# Reading a Binder Against a Bacterial Thioesterase, One Substitution at a Time

## The starting design and how it sits

The target is an acyl-CoA thioesterase from Flavobacteriaceae, an enzyme that splits the thioester bond of acyl-CoA molecules. The binder is a single small protein of 63 residues.

Target sequence: MKYYTTTLEVEHEDLDALNHVNNVRYVQWVQDVAGAHWNSMATSEMKKRYFWVVIRHTVDYKSPAQLHDFINVRTFVEKSEGATSTRIVEMFNSETDKLIMRAETIWCLISRRSKRPVRITDEIVKLFN

Starting binder sequence: MRIVLNLSPEQRPDFEDVKRLAQELVRESGGSRDLEIIARFEDGENYPEEVFVFDRNGEYVLR

In silico complex, binder last:
């Protein structure tokens, strides 16, 4: 499986009233990094033919992040079956290496032409192996 | 679409934050699906899960 990694810095607009990263922001980041991974691997043809929709996010919050923390994010596709793909996103404090959160997202591949779920092709599966 | 947030009790989300998430997710999906957000707590015995349902326009559905 192929990992996609990135680093982000916690900024003031990311915080809640307790000066920790807002739990809602993490979900937005999960979707952003999954999109970045797809965009980095998918061909122009694939992007013209398909898009992904979320079926379910399951997010486990382990430890908070604070202003100006740097967060190491990694993501990978754990498995693909039929029209769905299971993606893992993990976020670590870059100084302490502590796990901040782990998310499991079930994505469904949609044809832009039919607007219906379609089977994930072997070509797409191989992008993330 | 379903979002399950596994939280400690002190991480209980504020309703306005849940609503903002729902609105963003509906916008990104093109408004084609209802949305369920579930806040589930480690101590489920003392902190029952909270379920929020939003329609395809991102509007909260009272239940």
């Amino acid at each position: 499986m192929k990992y996609y990694t990135t680093t982000l810095e916690v900024e003031h607009e990311d915080l809640d009233a307790l000066n920790h990263v807002n739990n809602v922001r993490y979900v937005q980041w999960v979707q952003d990094v999954a999109g970045a991974h797809w965009n980095s691997m998918a061909t122009s043809e694939m992007k013209k033919r398909y898009f992904w929709v979320v079926i379910r996010h399951t997010v486990d919050y382990k430890s908070p992040a604070q202003l100006h923390d740097f967060i190491n994010v990694r993501t990978f596709v754990e498995k693909s079956e039929g029209a769905t793909s299971t993606r893992i996103v993990e976020m670590f404090n870059s100084e302490t290496d502590k796990l901040i959160m782990r998310a499991e997202t079930i994505w469904c591949l949609i044809s832009r032409r039919s607007k219906r779920p379609v089977r994930i092709t072997d070509e797409i599966v191989k992008l993330f192996n | 679409m379903r979002i399950v947030l596994n939280l400690s009790p002190e991480q209980r989300p504020d309703f306005e934050d849940v609503k903002r998430l729902a609105q963003e997710l509906v916008r990104e999906s093109g408004g084609s699906r209802d949305l369920e957000i579930i806040a589930r707590f480690e101590d489920g015995e003392n902190y029952p899960e909270e379920v929020f349902v939003f329609d395809r326009n991102g509007e909260y559905v009272l239940r």

Everything here is computed, not measured: the structures are predictions, and binding is judged by how a model scores each interface.

The starting design lays its first strand, Met1 to Asn6, alongside the target strand that runs from Val53 to Tyr61. Backbone hydrogen bonds join the two, while Met1, Ile3 and Leu5 rest against the target's Val54, His57, Val59 and Tyr61. A loop carrying Leu7 and Gln11 then passes Tyr61 and Asn23 of the target. The binder's first helix follows, with Leu21 against Val24 and Val27 on a target helix. Arg33, in the loop after the binder's helix, reaches the backbone of the target's Val54. This design is the first reference.

## The first strand and the loop after it

The first mutant carries four substitutions: Leu5→Val, Leu7→Pro, Asp17→Ser and Glu28→Gln. In the reference, Leu5 packs against the target's Val59 and Tyr61, and Leu7 against Tyr61. On the helix, Asp17 hydrogen-bonds to Asn22 and Glu28 to Gln31. Predicted binding is much weaker, and the reference stays. The model no longer finds a placement it trusts, so there are no new contacts to read. Trimming hydrophobic bulk beside Tyr61 may contribute, but the four changes can't be separated.

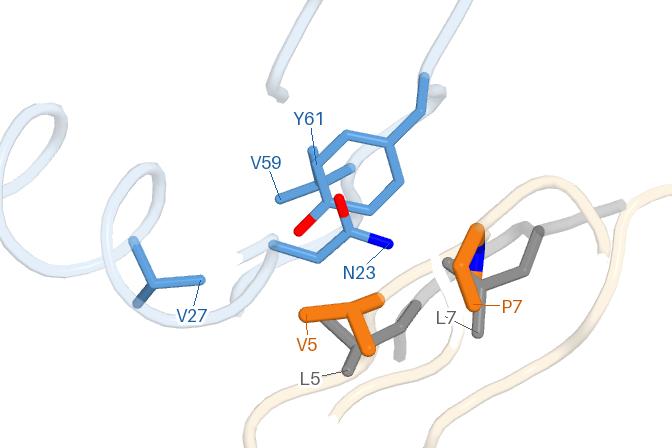
Leu5→Val and Leu7→Pro near the target's Asn23, Val27, Val59 and Tyr61, with the old side chains gray, the new ones orange and the target's residues blue. Here and below, any dashes link polar atoms that lie close in one sampled model; some don't hold up in repeat predictions, and the text doesn't count them.

The next mutant pairs Leu7→Tyr with Glu24→Ala. Leu7 covers the target's Tyr61, while Glu24, on the helix, only grazes Gln28. Together they are predicted to impair binding severely, so the reference is kept. Again the predicted pose is too uncertain to interpret. Tyrosine is larger and more polar than leucine, which may suit this spot poorly, though the loss of Glu24 could matter too.

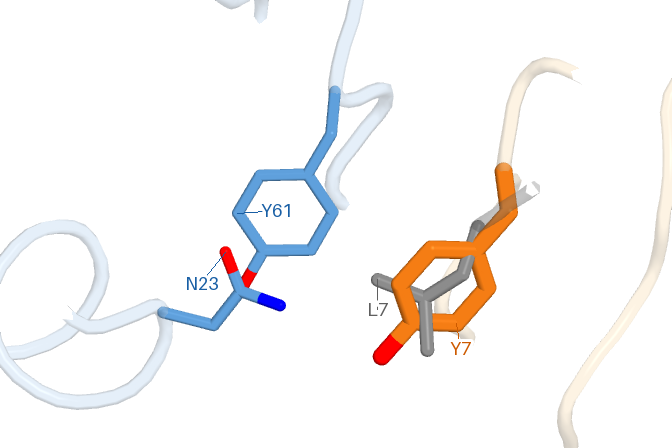
Leu7→Tyr beside the target's Asn23 and Tyr61.

Four substitutions arrive together in the next mutant: Met1→Ile, Arg2→Gln, Asn6→Tyr and Leu7→Tyr. Met1 packs on the target's Val54. Arg2 shares backbone hydrogen bonds with Ile55 and His57, but its positive charge lies near that of Arg56. Asn6 bonds through its backbone to Val59 and Tyr61, and also hydrogen-bonds to Asp60; Leu7 leans on Tyr61. Computed binding goes down sharply, and the reference is unchanged. No reliable pose emerges. Two bulky aromatic rings side by side may be hard to fit here, but no single change can be blamed.

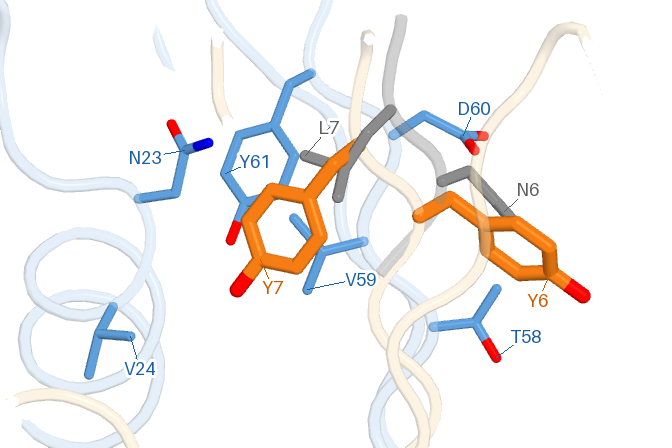
Asn6→Tyr and Leu7→Tyr near the target's Asn23, Val24, Thr58, Val59, Asp60 and Tyr61.

Gln11→Leu is tested alone. Gln11 sits in the loop, where its backbone hydrogen-bonds to the target's Asn23. Predicted binding is weaker, and the mutant is set aside. That backbone bond survives, so its loss isn't the explanation. More likely, a hydrophobic side chain is a poor neighbor for polar Asn23.

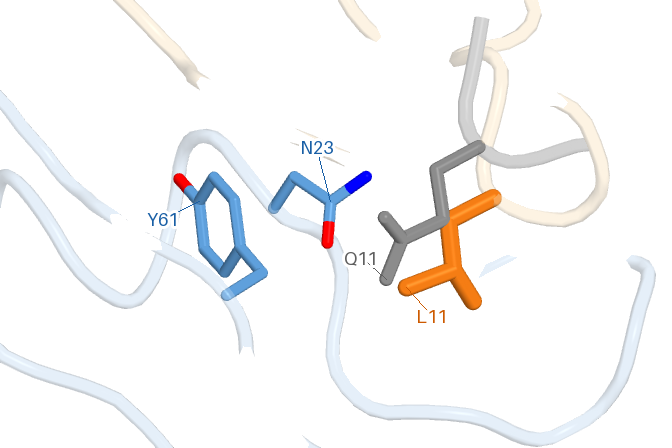
Gln11→Leu beside the target's Asn23 and Tyr61.

The next mutant changes two neighbors on the strand, Ile3→Val and Val4→Ile. Ile3 packs on the target's His57; Val4 packs on Thr58 and shares backbone hydrogen bonds with His57 and Val59. The pair is predicted to strengthen binding, and this mutant becomes the reference. Both positions keep the same contacts, while Glu28 on the helix now comes near the like-charged Asp32 of the target. The contact list doesn't explain the gain. A subtle difference in fit is possible, since the two side chains have simply traded sizes.

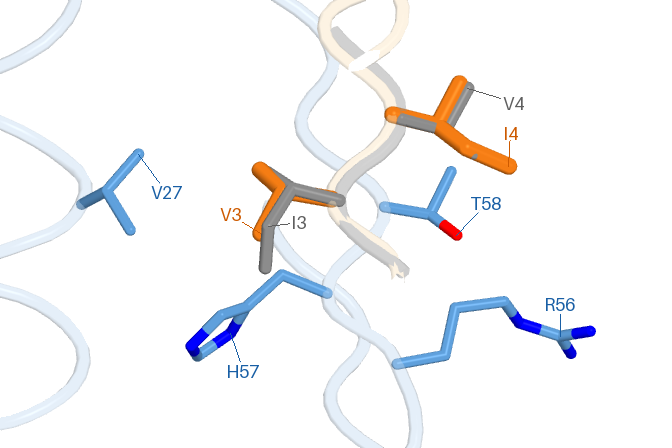
Ile3→Val and Val4→Ile near the target's Val27, Arg56, His57 and Thr58.

## The helix against the target's valines

Now the helix changes, with Arg20→Glu and Leu21→Ile, alongside Arg33→His in the loop beyond it and Pro48→Lys on the third strand. Arg20 just brushes the target's Asn22, Leu21 packs on Val24 and Val27, and the Arg33 side chain hydrogen-bonds to the backbone of Val54. Pro48 has no steady contact. Predicted binding is far weaker, so the reference holds. Ile21 now touches Asn22, Val24 and Arg25 instead of reaching Val27, and neither Glu20 nor His33 holds a steady contact. Losing the Arg33 bond may hurt, but the helix contacts shift as well.

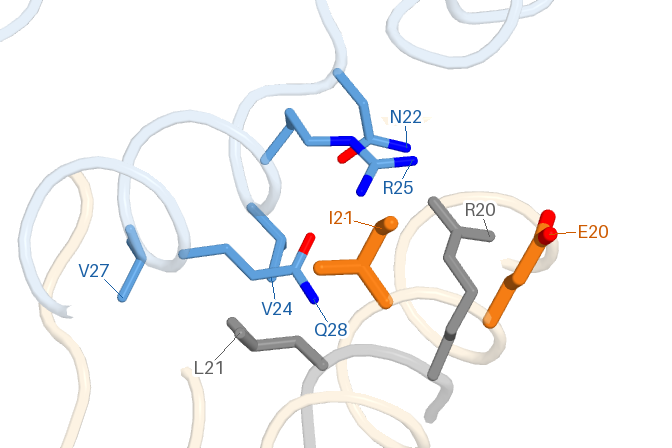
Leu21→Ile and Arg20→Glu near the target's Asn22, Val24, Arg25, Val27 and Gln28.

Asp17→Asn and Leu21→Gln come next, both on the helix. Asp17 hydrogen-bonds to the target's Asn22 and packs on Asn22 and Val24; Leu21 lies against Val24 and Val27. Computed binding drops by a large margin, leaving the reference in place. Asn17 makes only light contact with Asp16 and Asn22, and Gln21 packs on Asn22 and Val24 but not Val27. A polar side chain probably suits the valines less well than leucine, though Asp17→Asn may share the blame.

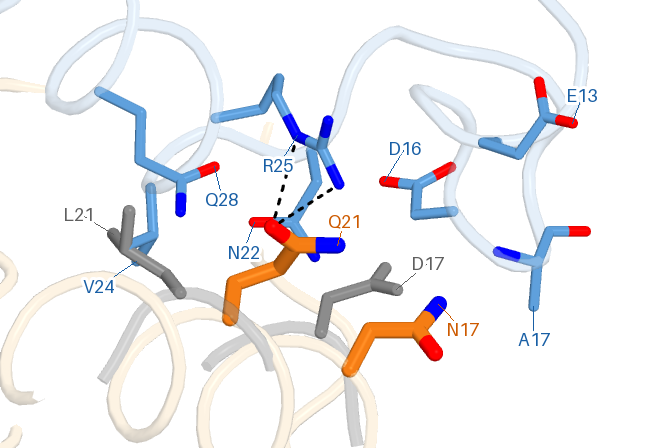
Leu21→Gln and Asp17→Asn near the target's Glu13, Asp16, Ala17, Asn22, Val24, Arg25 and Gln28, with the old binder laid onto the new pose.

The following mutant combines Leu21→Ile and Glu24→Leu on the helix with Glu36→Lys and Pro48→Lys on later strands. Leu21 packs on the target's Val24 and Val27, and Glu24 on Gln28. Positions 36 and 48 have no steady contact with the target. Predicted binding is improved, and all four substitutions carry forward into a new reference. Ile21 keeps both valines, Leu24 adds Val27 to Gln28, and Leu25 also reaches Val27. Elsewhere, the Gln11 side chain now hydrogen-bonds to Asn23, while Asp17 loses its bond to Asn22. Added hydrophobic contact with Val27 is a plausible cause, but the lysines can't be ruled out.

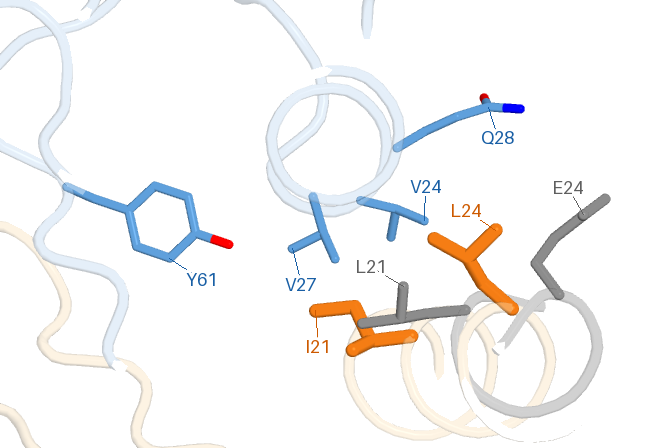
Leu21→Ile and Glu24→Leu near the target's Val24, Val27, Gln28 and Tyr61.

## Charge at Arg56 and the end of the helix

Back on the first strand, Arg2→Glu is made alone. Arg2 shares backbone hydrogen bonds with the target's Ile55 and His57, beside the positively charged Arg56. This substitution is predicted to improve binding, and the mutant becomes the reference. The backbone bonds remain, and Glu2 adds a salt bridge with Arg56. Opposite charges in place of like ones offer a likely reason.

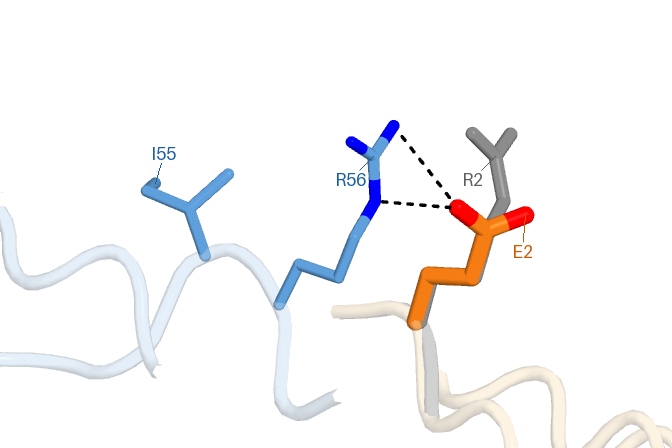
Arg2→Glu beside the target's Ile55 and Arg56.

Ser29→Asn is also a single substitution, near the end of the helix. Ser29 has no steady contact with the target. Predicted binding is unchanged, and the reference stays as it is. Asn29 does pack on the target's Val54, but a polar side chain may gain little from a hydrophobic neighbor.

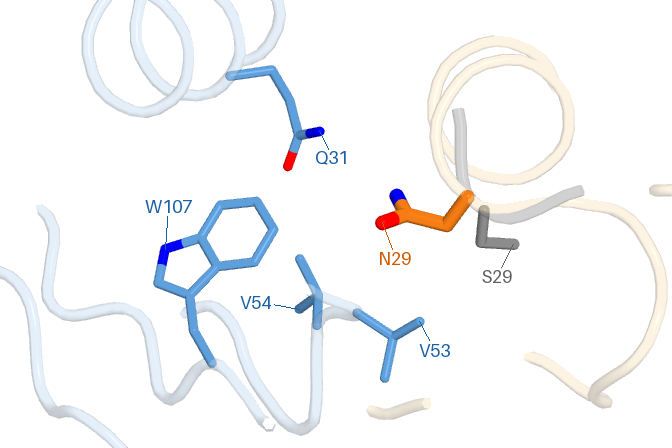
Ser29→Asn near the target's Gln31, Val53, Val54 and Trp107.

The next mutant has Glu2→Arg, Glu28→Arg, Arg33→Gln and Glu42→Gln. Glu2 holds the salt bridge to the target's Arg56, Glu28 lightly touches Gln28 and Gln31, Arg33 bonds to the backbone of Val54, and Glu42 has no steady contact. Predicted binding is reduced, so nothing is carried forward. Arg2 keeps its backbone bonds but not the salt bridge, and Gln33 merely skims Val54. Arg28 gains a salt bridge with Asp32 and packs on Gln31. The loss of attraction at Arg56 probably counts, though it isn't isolated here.

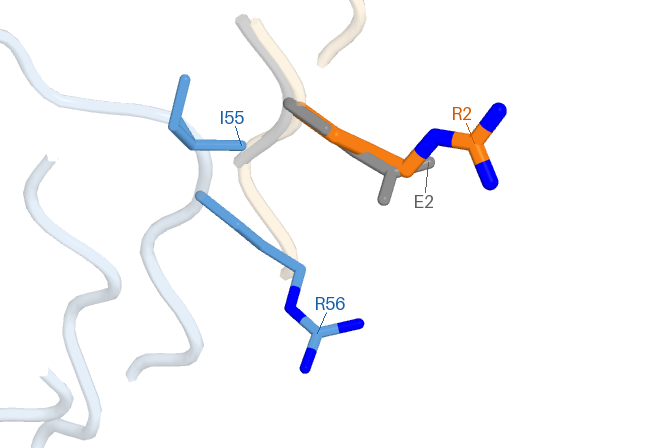
Glu2→Arg beside the target's Ile55 and Arg56.

## The loop near Asn23, revisited with the strand and helix

Gln11→Arg is paired with Asn46→Glu on the third strand. The Gln11 side chain hydrogen-bonds to the target's Asn23; Asn46 makes no steady contact. Predicted binding is unchanged, and the reference remains. Arg11 gives up the bond to Asn23 and lightly touches Asp16, Leu18 and His20. Staying polar may be enough at this position, unless the two changes offset each other.

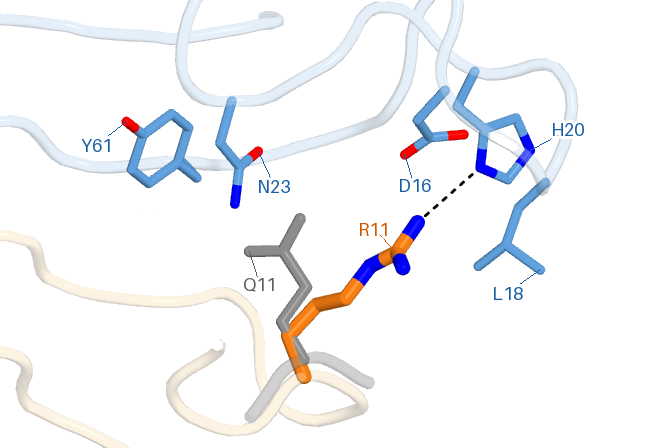
Gln11→Arg near the target's Asp16, Leu18, His20, Asn23 and Tyr61.

Four substitutions follow: Glu2→Arg, Val3→Ile, Ile4→Val and Arg33→His. Glu2 pairs with the target's Arg56, Val3 packs on His57, Ile4 packs on Thr58 and bonds through its backbone to His57 and Val59, and Arg33 holds the backbone of Val54. Computed binding falls a long way, and the reference survives. Positions 3 and 4 keep their contacts, but Arg2 again faces a like charge and His33 loses its hold. Repulsion at Arg56 is a likely part of the damage, not necessarily all of it.

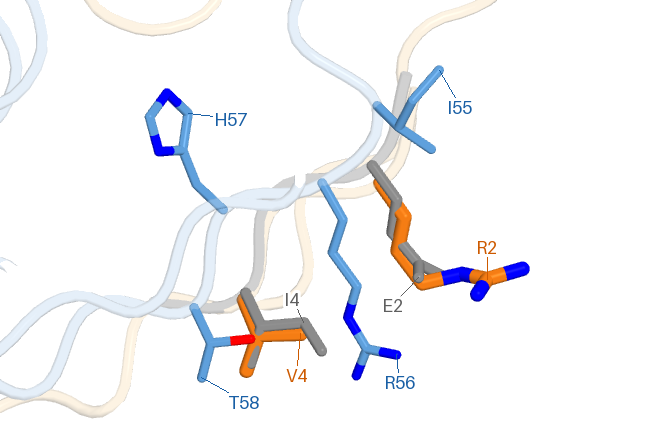
Ile4→Val and Glu2→Arg near the target's Ile55, Arg56, His57 and Thr58.

Glu28→Thr is tested by itself. Glu28, late in the helix, has only light contact with the target's Gln28 and Gln31. The substitution is predicted to weaken binding and is dropped. Yet Thr28 hydrogen-bonds to Gln31, packs on Gln31 and Trp107, and forms a backbone hydrogen bond with Val54. The longer list of contacts doesn't explain the loss.

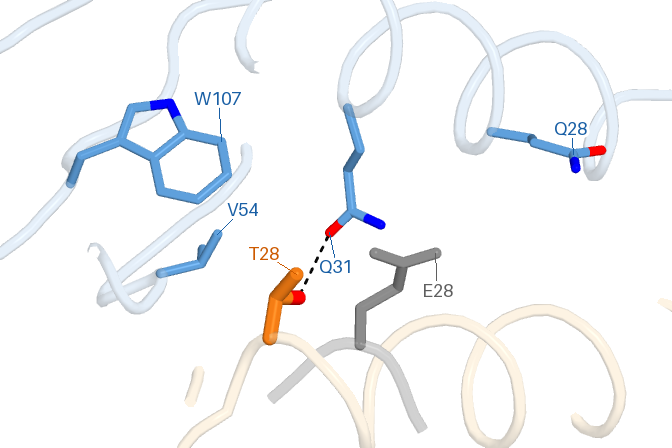
Glu28→Thr near the target's Gln28, Gln31, Val54 and Trp107.

Another single substitution, Pro13→Ser, falls in the loop before the helix. Pro13 has no steady contact with the target. Computed binding goes down, and the reference is retained. Ser13 hydrogen-bonds to Asn23, while Gln11 swaps its side-chain bond to Asn23 for a backbone one and packs on Tyr61 and Ser63. These contacts give no clear reason for the drop.

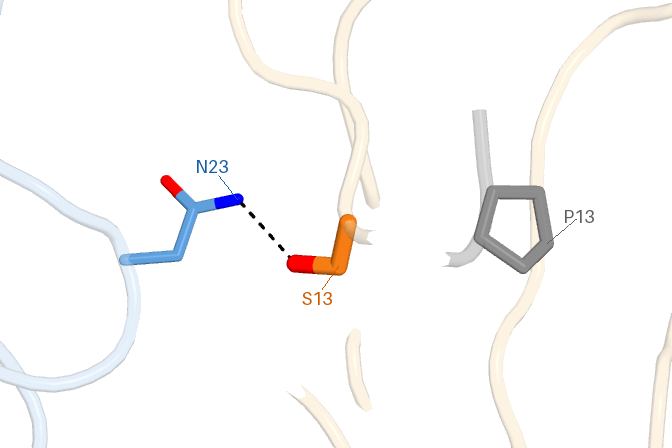
Pro13→Ser beside the target's Asn23.

The next mutant puts Ile4→Lys, Leu5→Glu and Asn6→Arg on the strand, and Gln11→Leu in the loop. Ile4 packs on the target's Thr58, Leu5 on Val59 and Tyr61, and Asn6 on Asp60, to which it also hydrogen-bonds; Gln11 bonds to Asn23. Predicted binding is drastically weaker, so the reference stands. The binder's placement becomes unreliable. Charged side chains probably fit badly where Ile4 and Leu5 made hydrophobic contact, but the four effects are tangled.

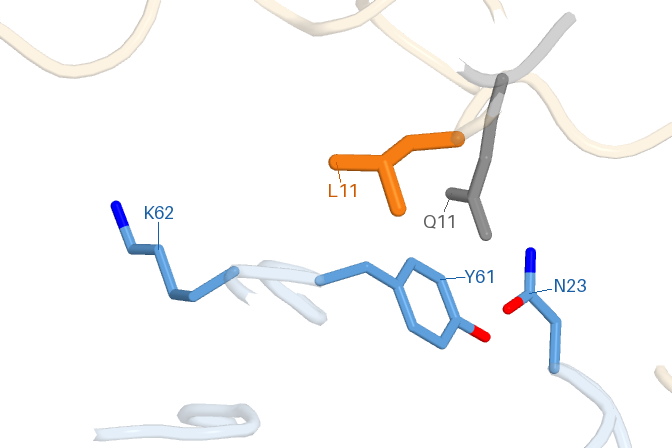
Gln11→Leu near the target's Asn23, Tyr61 and Lys62, with the mutant laid onto the earlier design's pose.

Val3→Ala, Ser8→Phe, Asp17→Arg and Glu28→Leu are then combined. Val3 packs on the target's His57, Ser8 grazes Tyr61 and Lys62, Asp17 packs on Val24, and Glu28 lightly meets Gln28 and Gln31. The combination is predicted to impair binding and isn't kept. Phe8 spreads over Asn23, Tyr26, Tyr61, Lys62, Ser63 and Pro64. Arg17 forms a salt bridge with Asp16, and Leu28 packs on Gln31 and Val54. But Glu2 loses its backbone bond to Ile55, and Leu25 its contact with Val27 and Gln31. The new contacts may come at the expense of established ones.

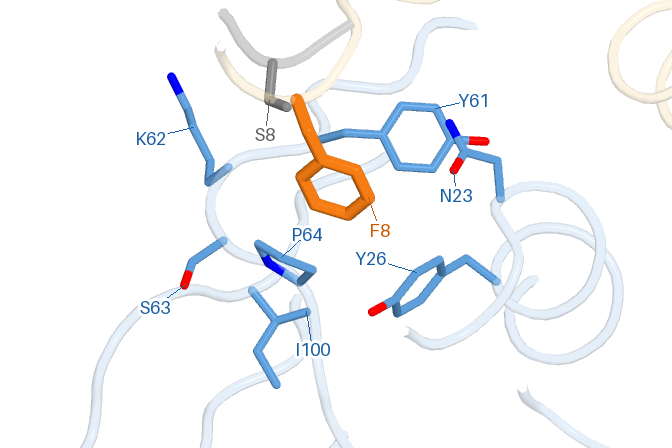
Ser8→Phe near the target's Asn23, Tyr26, Tyr61, Lys62, Ser63, Pro64 and Ile100.

Ser8→Thr makes a smaller change at the same loop position, where Ser8 lightly touches the target's Tyr61 and Lys62. Predicted binding is unchanged, and the reference is left alone. Thr8 packs more firmly on both residues, while Leu25 loses contact with Val27. The two may roughly cancel.

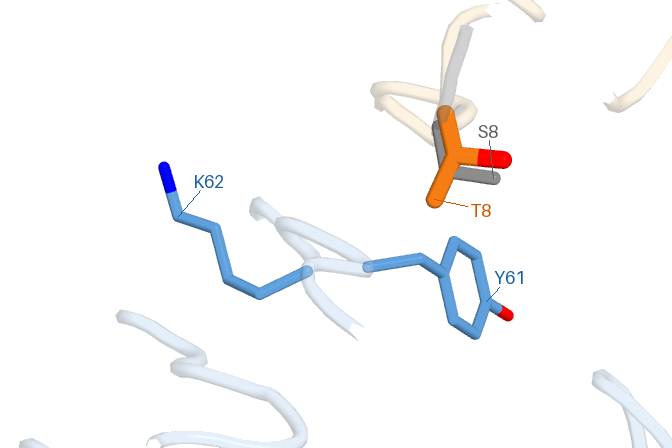
Ser8→Thr beside the target's Tyr61 and Lys62.

Pro13→Ser now returns together with Ser29→Asn. Neither original residue has a steady contact with the target. Predicted binding is weaker, and the reference is not replaced. Ser13 hydrogen-bonds to Asn23 and Asn29 to Gln31, while the Gln11 side chain leaves Asn23 for the backbone of Ser63. Since Ser29→Asn alone changes nothing, Pro13→Ser is the likelier source of the loss.

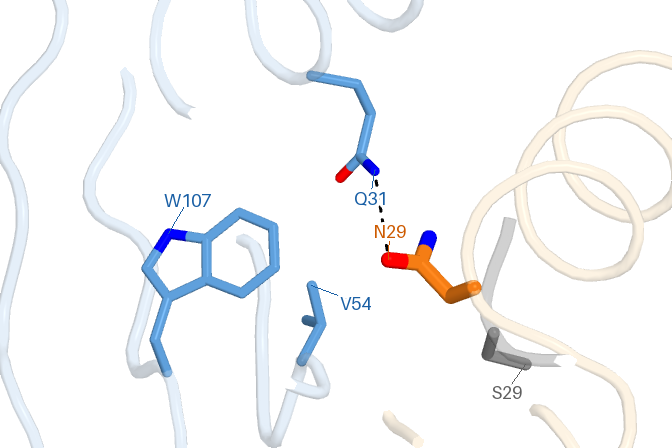
Ser29→Asn near the target's Gln31, Val54 and Trp107.

## The finished interface

The best design is the reference set by Arg2→Glu. It also carries Ile3→Val, Val4→Ile, Leu21→Ile, Glu24→Leu, Glu36→Lys and Pro48→Lys. Its predicted binding is far stronger than that of the starting design, and its modelled interface is confident.

Final binder sequence: MEVILNLSPEQRPDFEDVKRIAQLLVRESGGSRDLKIIARFEDGENYKEEVFVFDRNGEYVLR

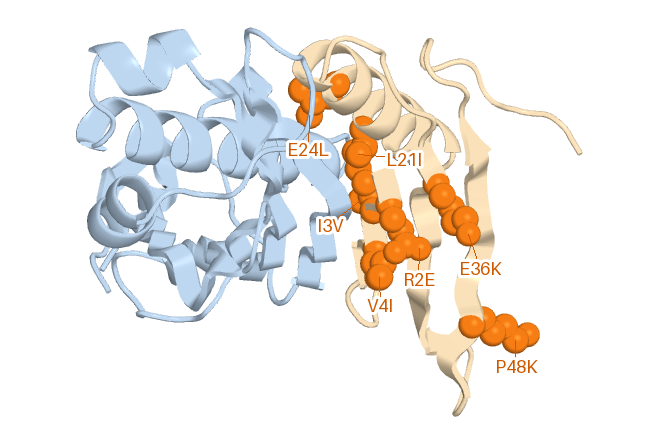
The whole final complex, with the target pale blue, the binder pale orange and the side chains that differ from the start shown as orange spheres.

## What this target wants from a binder

The predictions favor a strand paired with the target's Ile55 to Tyr61, carrying hydrophobic side chains at binder positions 1, 3, 4 and 5. Valine at 3 with isoleucine at 4 is the preferred pair. At position 2, they favor a negative charge facing Arg56; this is the clearest lesson, because Arg2→Glu was tested alone. Asn6 and Leu7 look worth keeping, although their replacements were tried only in groups.

On the helix, the predictions favor hydrophobic residues at 21, 24 and 25 against Val24 and Val27, and a polar one looks risky at 21. Asp17 and Arg33 are best left alone, with the caution that neither was changed in isolation. Glu28 also seems worth keeping: threonine there lowers predicted binding despite richer contacts.

In the loop, they favor a polar residue at 11 near Asn23, where leucine weakens predicted binding, and proline at 13. Positions 8 and 29 tolerate small polar changes without reward. The main things to avoid, as far as the predictions show, are a positive charge at position 2 and, less certainly, charged residues within the strand's hydrophobic stretch, which were tried only in a group. Nor should a longer list of contacts be taken to mean stronger predicted binding.